User: The target is a HicB-like antitoxin domain-containing protein from Bacteroidales: MKNSEYHRKLAADVMEKRKLKAVISGGKDLYGVWIEDVKGIFSDGETLEQTKHNLQEAIQLHIQGEDEADIPEALRGEYEIEYTFDISGFLKYYSTFISFAAMKEITGIAQKQLWSYVNGYRSPKKETSEKIINGVNAFCKELSQVQFR

The starting minibinder is: DSDDNREYYKAALIVMQKLRKIMEKAGDDEEEAVKLFEEFLEDFPESEDEDIRKSMKRAIRYYFKLLLRKR

Co-folded model of the target and the binder:
């Protein structure tokens, strides 16, 4: 393959890859993961990396177990997985770095509510979710503007 | 529809927790784990939407295979 043809083919392959949106959720003991546009494929894990790995294995078990006619269109051909968080998954992961007291200052949400979201005991309403997201975004913006000497 | 898949996943979470308890009860005994899983499937809740019920049963079978692999 000529170098110029190789570069065009690589670009086309990247542009044609399907993006599977995987959602990482929290919970009491484990992270969970599911795919927005693919029903019936889900997994869990003790860490983000284990959870992502387990999802990839769950996809392969599904593909290997189904007749080709029954494989979802999104899984036919090449794809890449885009991992996103819901609120509970985000809070579960970042609670290892940011205390609930600090997250309360960032988001304005009471610590007991944050704890319930992390463990999956309650789900935040739309307004509460937006408040959490806006608080986190505002904090990240301020932090990115910090200058060091 | 991503909202429908989210609700499907919420139901699946309950089942996943039950299957992990089955694995704990069976310990290292794979034959017991399979027996308990098949008994769970025989008692799987009925649904007005049989297609959703069949889909969930098929999906949790793949999840159960993954649990066995990770032992």
């Amino acid at each position: 393959m000529k170098n110029s043809e190789y570069h065009r083919k690589l670009a086309a392959d990247v542009m044609e890859k399907r993006k599977l949106k995987a959602v990482i959720s929290g919970g009491k003991d484990l992270y969970g993961v599911w795919i927005e546009d693919v029903k019936g494929i889900f997994s869990d894990g003790e860490t983000l990396e284990q959870t992502k790995h387990n999802l990839q294995e769950a996809i392969q078990l599904h593909i290997q177990g189904e007749d080709e006619a029954d494989i979802p269109e999104a899984l036919r051909g090449e794809y890449e997985i885009e991992y996103t968080f819901d609120i509970s998954g985000f809070l579960k992961y970042y609670s290892t770095f940011i205390s609930f007291a600090a997250m309360k200052e960032i988001t304005g949400i009471a610590q007991k509510q944050l704890w319930s979201y992390v463990n999956g005991y309650r789900s935040p309403k739309k307004e509460t979710s937006e408040k959490i997201i806006n608080g986190v975004n505002a904090f990240c913006k301020e932090l990115s503007q910090v200058q060091f000497r | 529809d991503s909202d429908d898949n989210r609700e499907y996943y919420k139901a699946a979470l309950i089942v996943m927790q039950k299957l992990r308890k089955i694995m704990e009860k069976a310990g290292d005994d794979e034959e017991e784990a399979v027996k308990l899983f098949e008994e769970f499937l025989e008692d799987f809740p009925e649904s007005e939407d049989e297609d959703i019920r069949k889909s969930m049963k098929r999906a949790i079978r793949y999840y159960f295979k993954l649990l066995l692999r990770k032992r």

Where does it sit?

Model: Binder helix 1 crosses the target's strands around W34 and F42 and the loop carrying K39. Binder helix 3 also reaches F42 and follows the target helix bearing N54, E57 and L61. All structures and effects here are computed by comparing predicted interfaces, not measured.

User: With that design as the reference, what does R20S+I60V+K70Y do?

Model: This mutant is far less likely to bind, by the model. It has no reliable pose. Binder R20 and K70 originally form salt bridges to target D44 and E57, so losing both charges is a plausible cause. Binder I60 only grazes target F42.

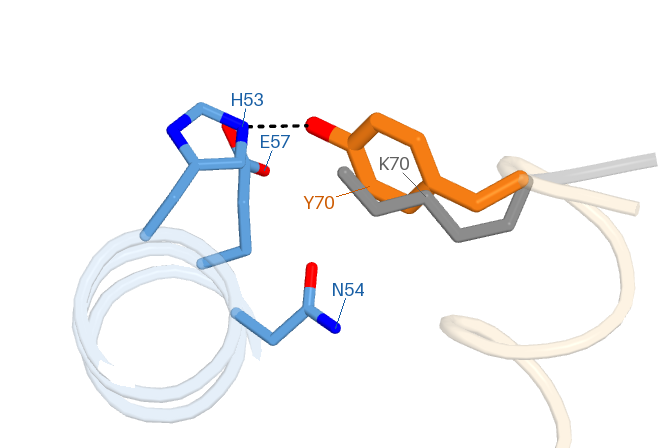
K70Y near target N54 and E57, with the old side chain gray, the new one orange and target residues blue. Throughout, dashed lines are the polar contacts of just the one model drawn; the text follows the consensus of the predictions, so the two can differ.

User: And N5D+A12L+Y62L?

Model: The modelled interaction gets much weaker. Binder D5 loses the hydrogen bonds N5 makes to target E36 and K39. Binder L62 retains target H62 but lacks tyrosine's hydroxyl for bonding to target G65 and E66. Binder position 12 still meets target F42.

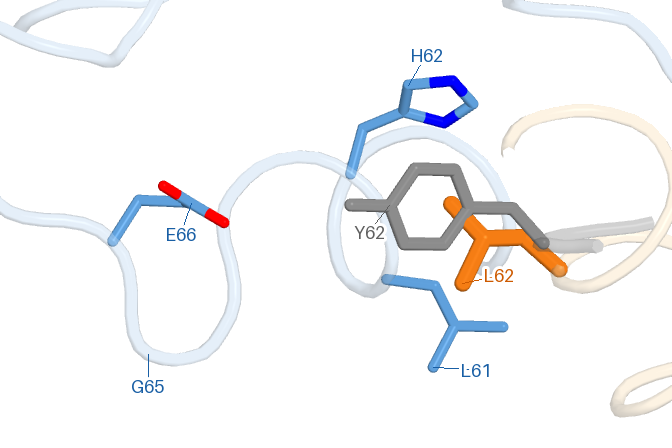
Y62L with target L61, H62, G65 and E66.

User: What about Y9L+A59G?

Model: It comes out behind in the prediction. Binder Y9 lies against target G32, W34 and F42 and hydrogen-bonds to S25 and the V33 backbone; leucine keeps only W34. Glycine at binder 59 largely withdraws from target G40 and F42.

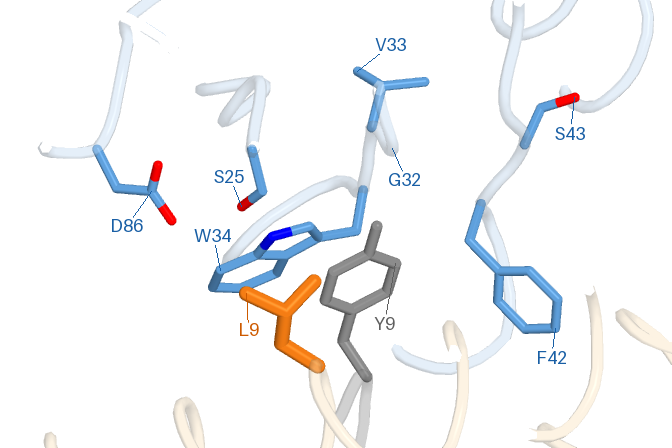
Y9L with target S25, W34 and F42.

User: How does Y9F+E30V+L66R fare?

Model: It is expected to be a weaker binder. Binder F9 preserves the ring contacts without the hydrogen bonds. Binder R66 trades target N54 for A58 and a hydrogen bond to S43, while binder Y62 loses target G65. Binder position 30, on helix 2, stays off the interface.

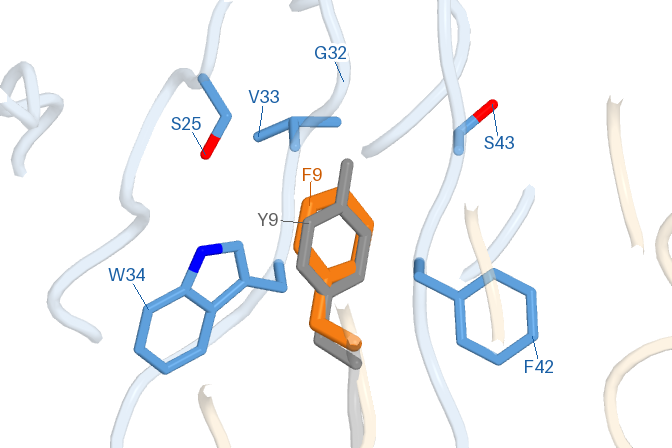
Y9F with target V33, W34 and F42.

User: And Y8R+Y9F?

Model: The pair is predicted to be damaging. Binder Y8 rests against target K39 and G40, whereas arginine brings a positive charge beside that lysine, probably repelling it. Binder F9 again lacks tyrosine's hydrogen bonds, so either substitution could contribute.

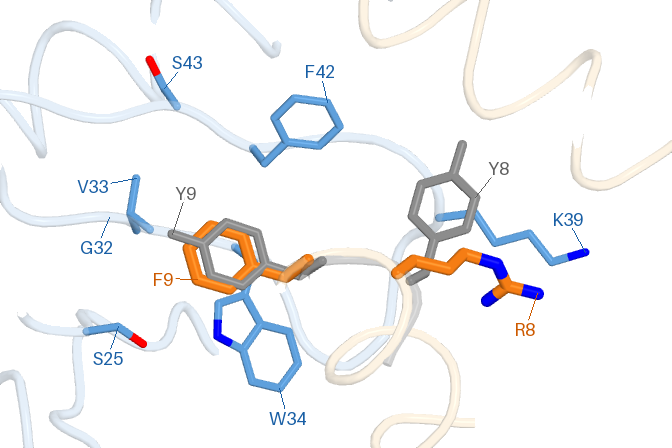
Y8R+Y9F with target W34, K39 and F42.

User: What happens with Y9F+M16I+R20Q?

Model: It falls far behind in the prediction. No dependable pose emerges. Binder M16 originally spans target F42, S43 and D44, which branched isoleucine may struggle to do, and neutral glutamine cannot replace binder R20's salt bridge.

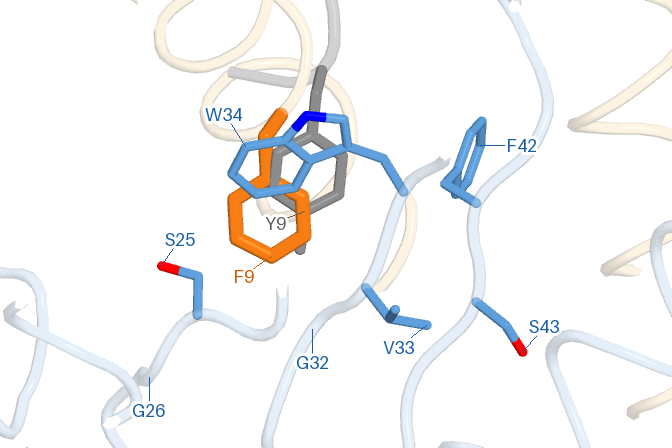
Y9F with target S25, W34 and F42.

User: And R6K+R58N+K70N?

Model: A much weaker binder is expected. Binder K6 leaves target W34, and the asparagines at binder 58 and 70 give up salt bridges to target E66 and E57. Short, neutral side chains seem poorly suited to these acidic partners.

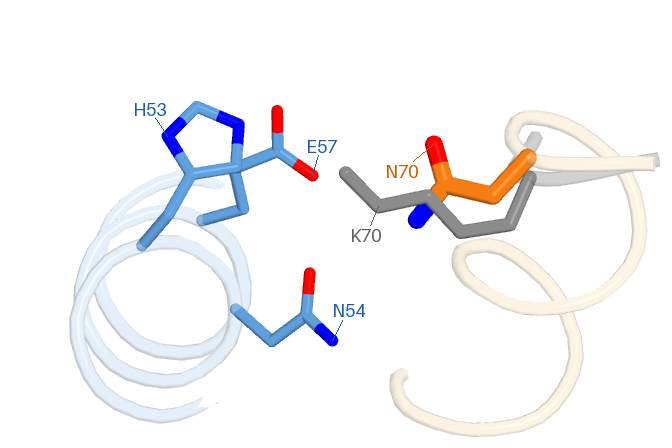
K70N with target N54 and E57.

User: What does R20E+K65A+L66A do?

Model: Binding becomes far less likely, by the model. The pose is unresolved. Binder E20 would face the like charge of target D44, and alanine at binder 66 offers little to cover target L61. Binder K65 has little contact to lose.

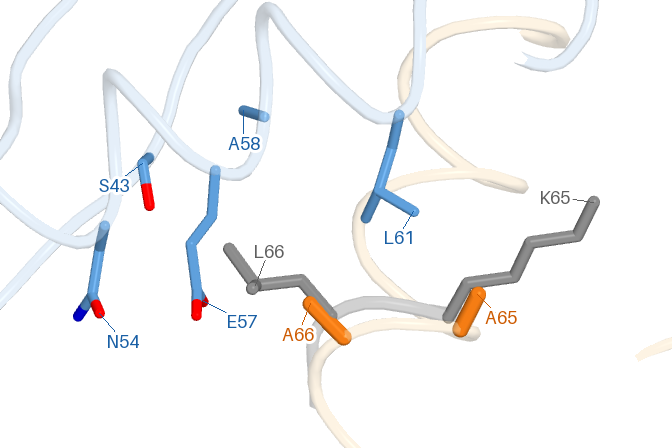
K65A+L66A with target N54, E57 and L61.

User: How about Y8W+R58Y+K65L?

Model: The modelled interaction weakens. Binder W8 adds target F42, but binder Y58 exchanges the salt bridge with target E66 for a hydrogen bond. Binder L65 hardly reaches target L61, and binder L66 and R69 lose it, which may offset the gain.

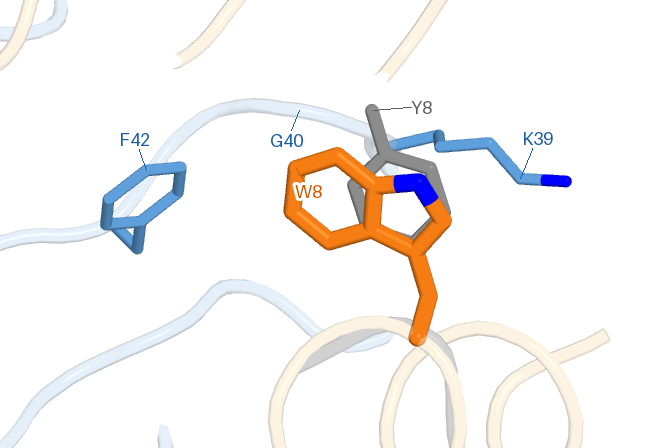
Y8W with target K39, G40 and F42.

User: And L66F+R69Y?

Model: It is predicted to be strongly damaging. Binder F66 keeps leucine's partners, while binder 69 moves from target L61 to E57. Hydrogen bonds from binder Y9 to target S25 and binder K70 to target N54 disappear, but the contacts do not fully explain so large a drop.

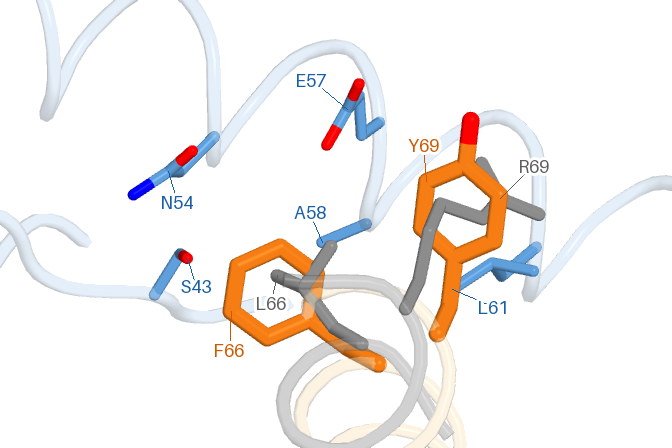
L66F+R69Y with target N54, E57 and L61.

User: What about S2D+A12I+L66E?

Model: This mutant comes out far behind in the prediction. Binder E66 replaces leucine's nonpolar contacts with a negative charge near target E57, a likely repulsion. Binder D2 and N5 lose target E36, while binder I12 stays against target F42.

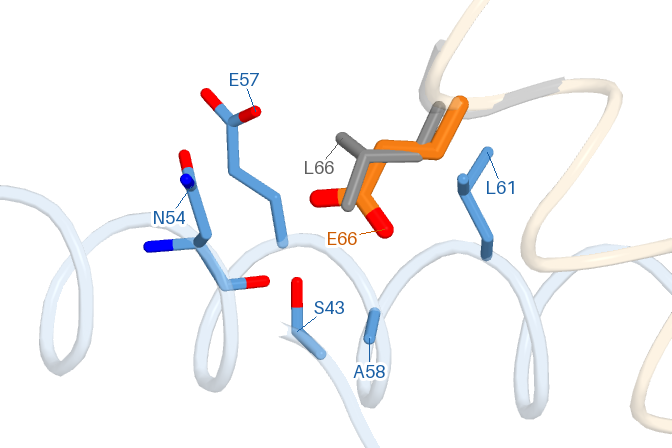
L66E with target E57 and L61.

User: And A59G+K70H?

Model: It is expected to be a stronger binder. Binder H70 hydrogen-bonds to target E57, replacing lysine's salt bridge and its bond to target N54. Binder G59 only brushes target G40 and F42. Meanwhile, binder Y8 gains a hydrogen bond to the target backbone at G40, and binder Y9 to I35 and V38. This reseating of helix 1 may help, though neither substitution is isolated. Both carry forward into the new reference.

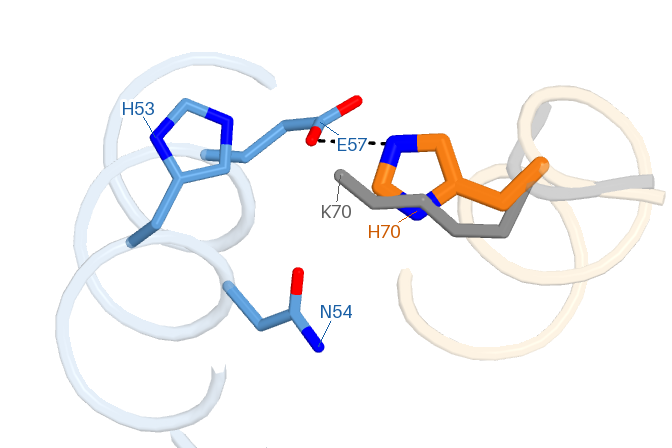
K70H with target N54 and E57.

User: On that reference, what does Y9F+I52D+I60L do?

Model: The modelled interaction gets stronger. Binder 52, previously out of contact, now forms a salt bridge with target K39. Binder F9 gives up tyrosine's backbone bonds but nestles among target W34, E36, K39 and F42, and binder L60 keeps F42. Binder K10 also gains a hydrogen bond to target S25 and a salt bridge with target D86. Since Y9F appears in weaker mutants too, the new charge pairs are a plausible explanation. This becomes the reference.

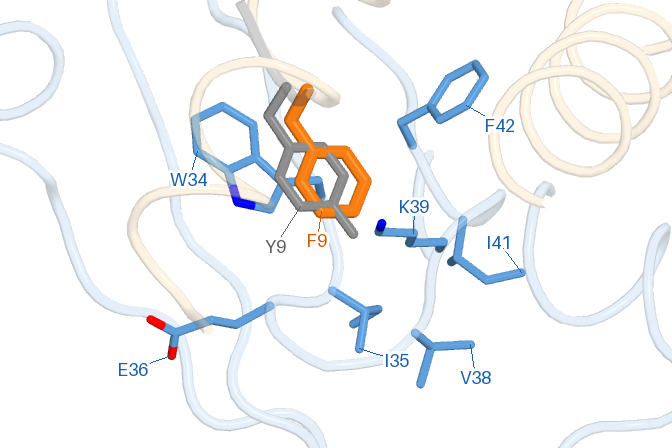
Y9F with target W34, E36, K39 and F42.

User: And L13T+R20E+S55Y?

Model: The mutant is much less likely to bind, by the model. The pose shifts, binder T13 loses leucine's contacts with target G32 and W34, and binder E20 sits near negative target D44. Binder 55 still touches target K39. Every replacement of R20 accompanies a lost or shifted pose, suggesting an anchoring role.

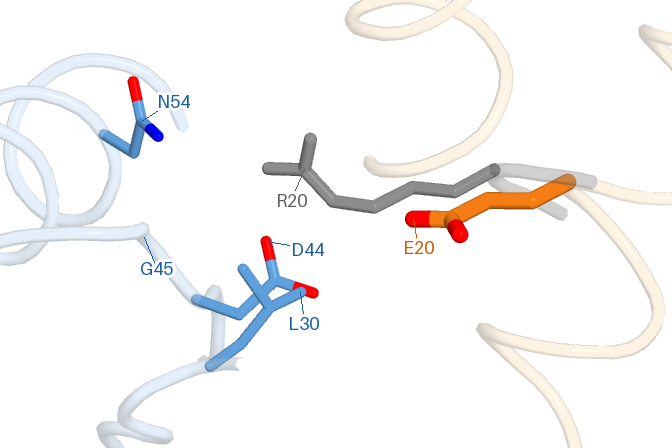
R20E with target L30 and D44.

User: How does F9G+Y63Q+R69L fare?

Model: The prediction puts it far behind. Glycine removes binder F9's ring from between target W34 and F42. Binder Q63 hydrogen-bonds to the target F42 backbone instead of D44, and binder L69 forfeits the reference's salt bridge with target E57.

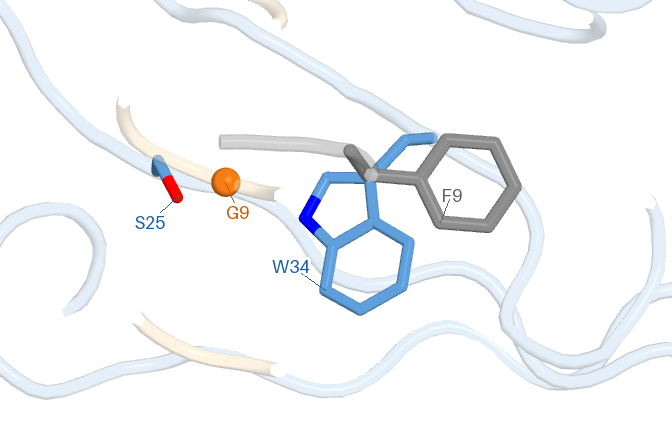
F9G with target S25 and W34, the old binder laid onto the new pose.

User: And R6H+Y8E?

Model: A weaker binder is expected. Binder H6 gains target W34 and binder E8 forms a salt bridge with target K39. However, binder Y8's bond to the target G40 backbone goes, as do binder K10's links to target S25 and D86, and these losses may outweigh the gains.

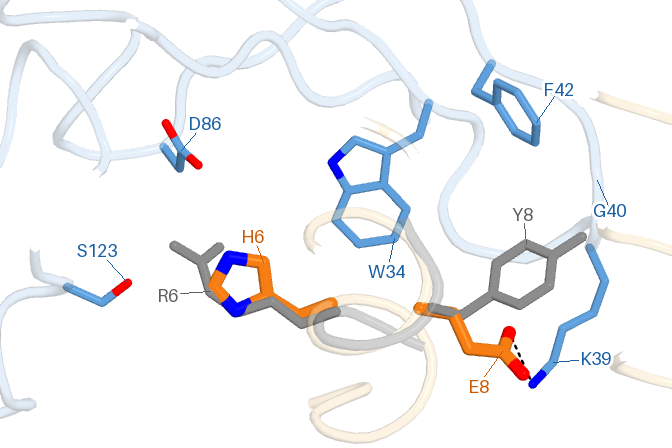
R6H+Y8E with target W34, K39 and D86.

User: Which design is best overall?

Model: The one carrying Y9F+I52D+A59G+I60L+K70H, which comes out ahead of the start and has a confidently predicted interface: DSDDNREYFKAALIVMQKLRKIMEKAGDDEEEAVKLFEEFLEDFPESEDEDDRKSMKRGLRYYFKLLLRHR

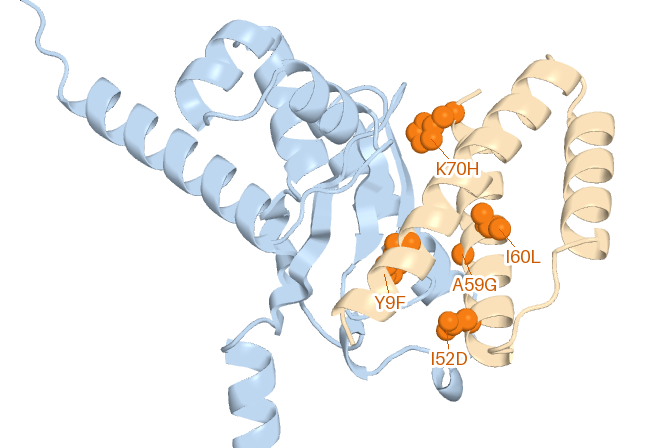
The final complex, with the target pale blue, the binder pale orange and side chains differing from the start as orange spheres.

User: What does this target want from a binder?

Model: The predictions favor a nonpolar core over target W34 and F42: an aromatic ring at binder 9, supported by binder A12, L13, M16, M56 and L60. Around it they favor complementary charges, with binder R20 at target D44, binder K10 at target D86, binder D52 at target K39 and binder R69 at target E57, which binder H70 also hydrogen-bonds. Tyrosines at binder 8, 62 and 63 add hydrogen bonds to target G40, E66 and D44, respectively, and leucine remains preferred at binder 66.

They disfavor losing the ring at binder 9, replacing R20, or placing like charges beside target K39, D44 or E57. Because substitutions always come in groups, these preferences for individual positions remain inferences.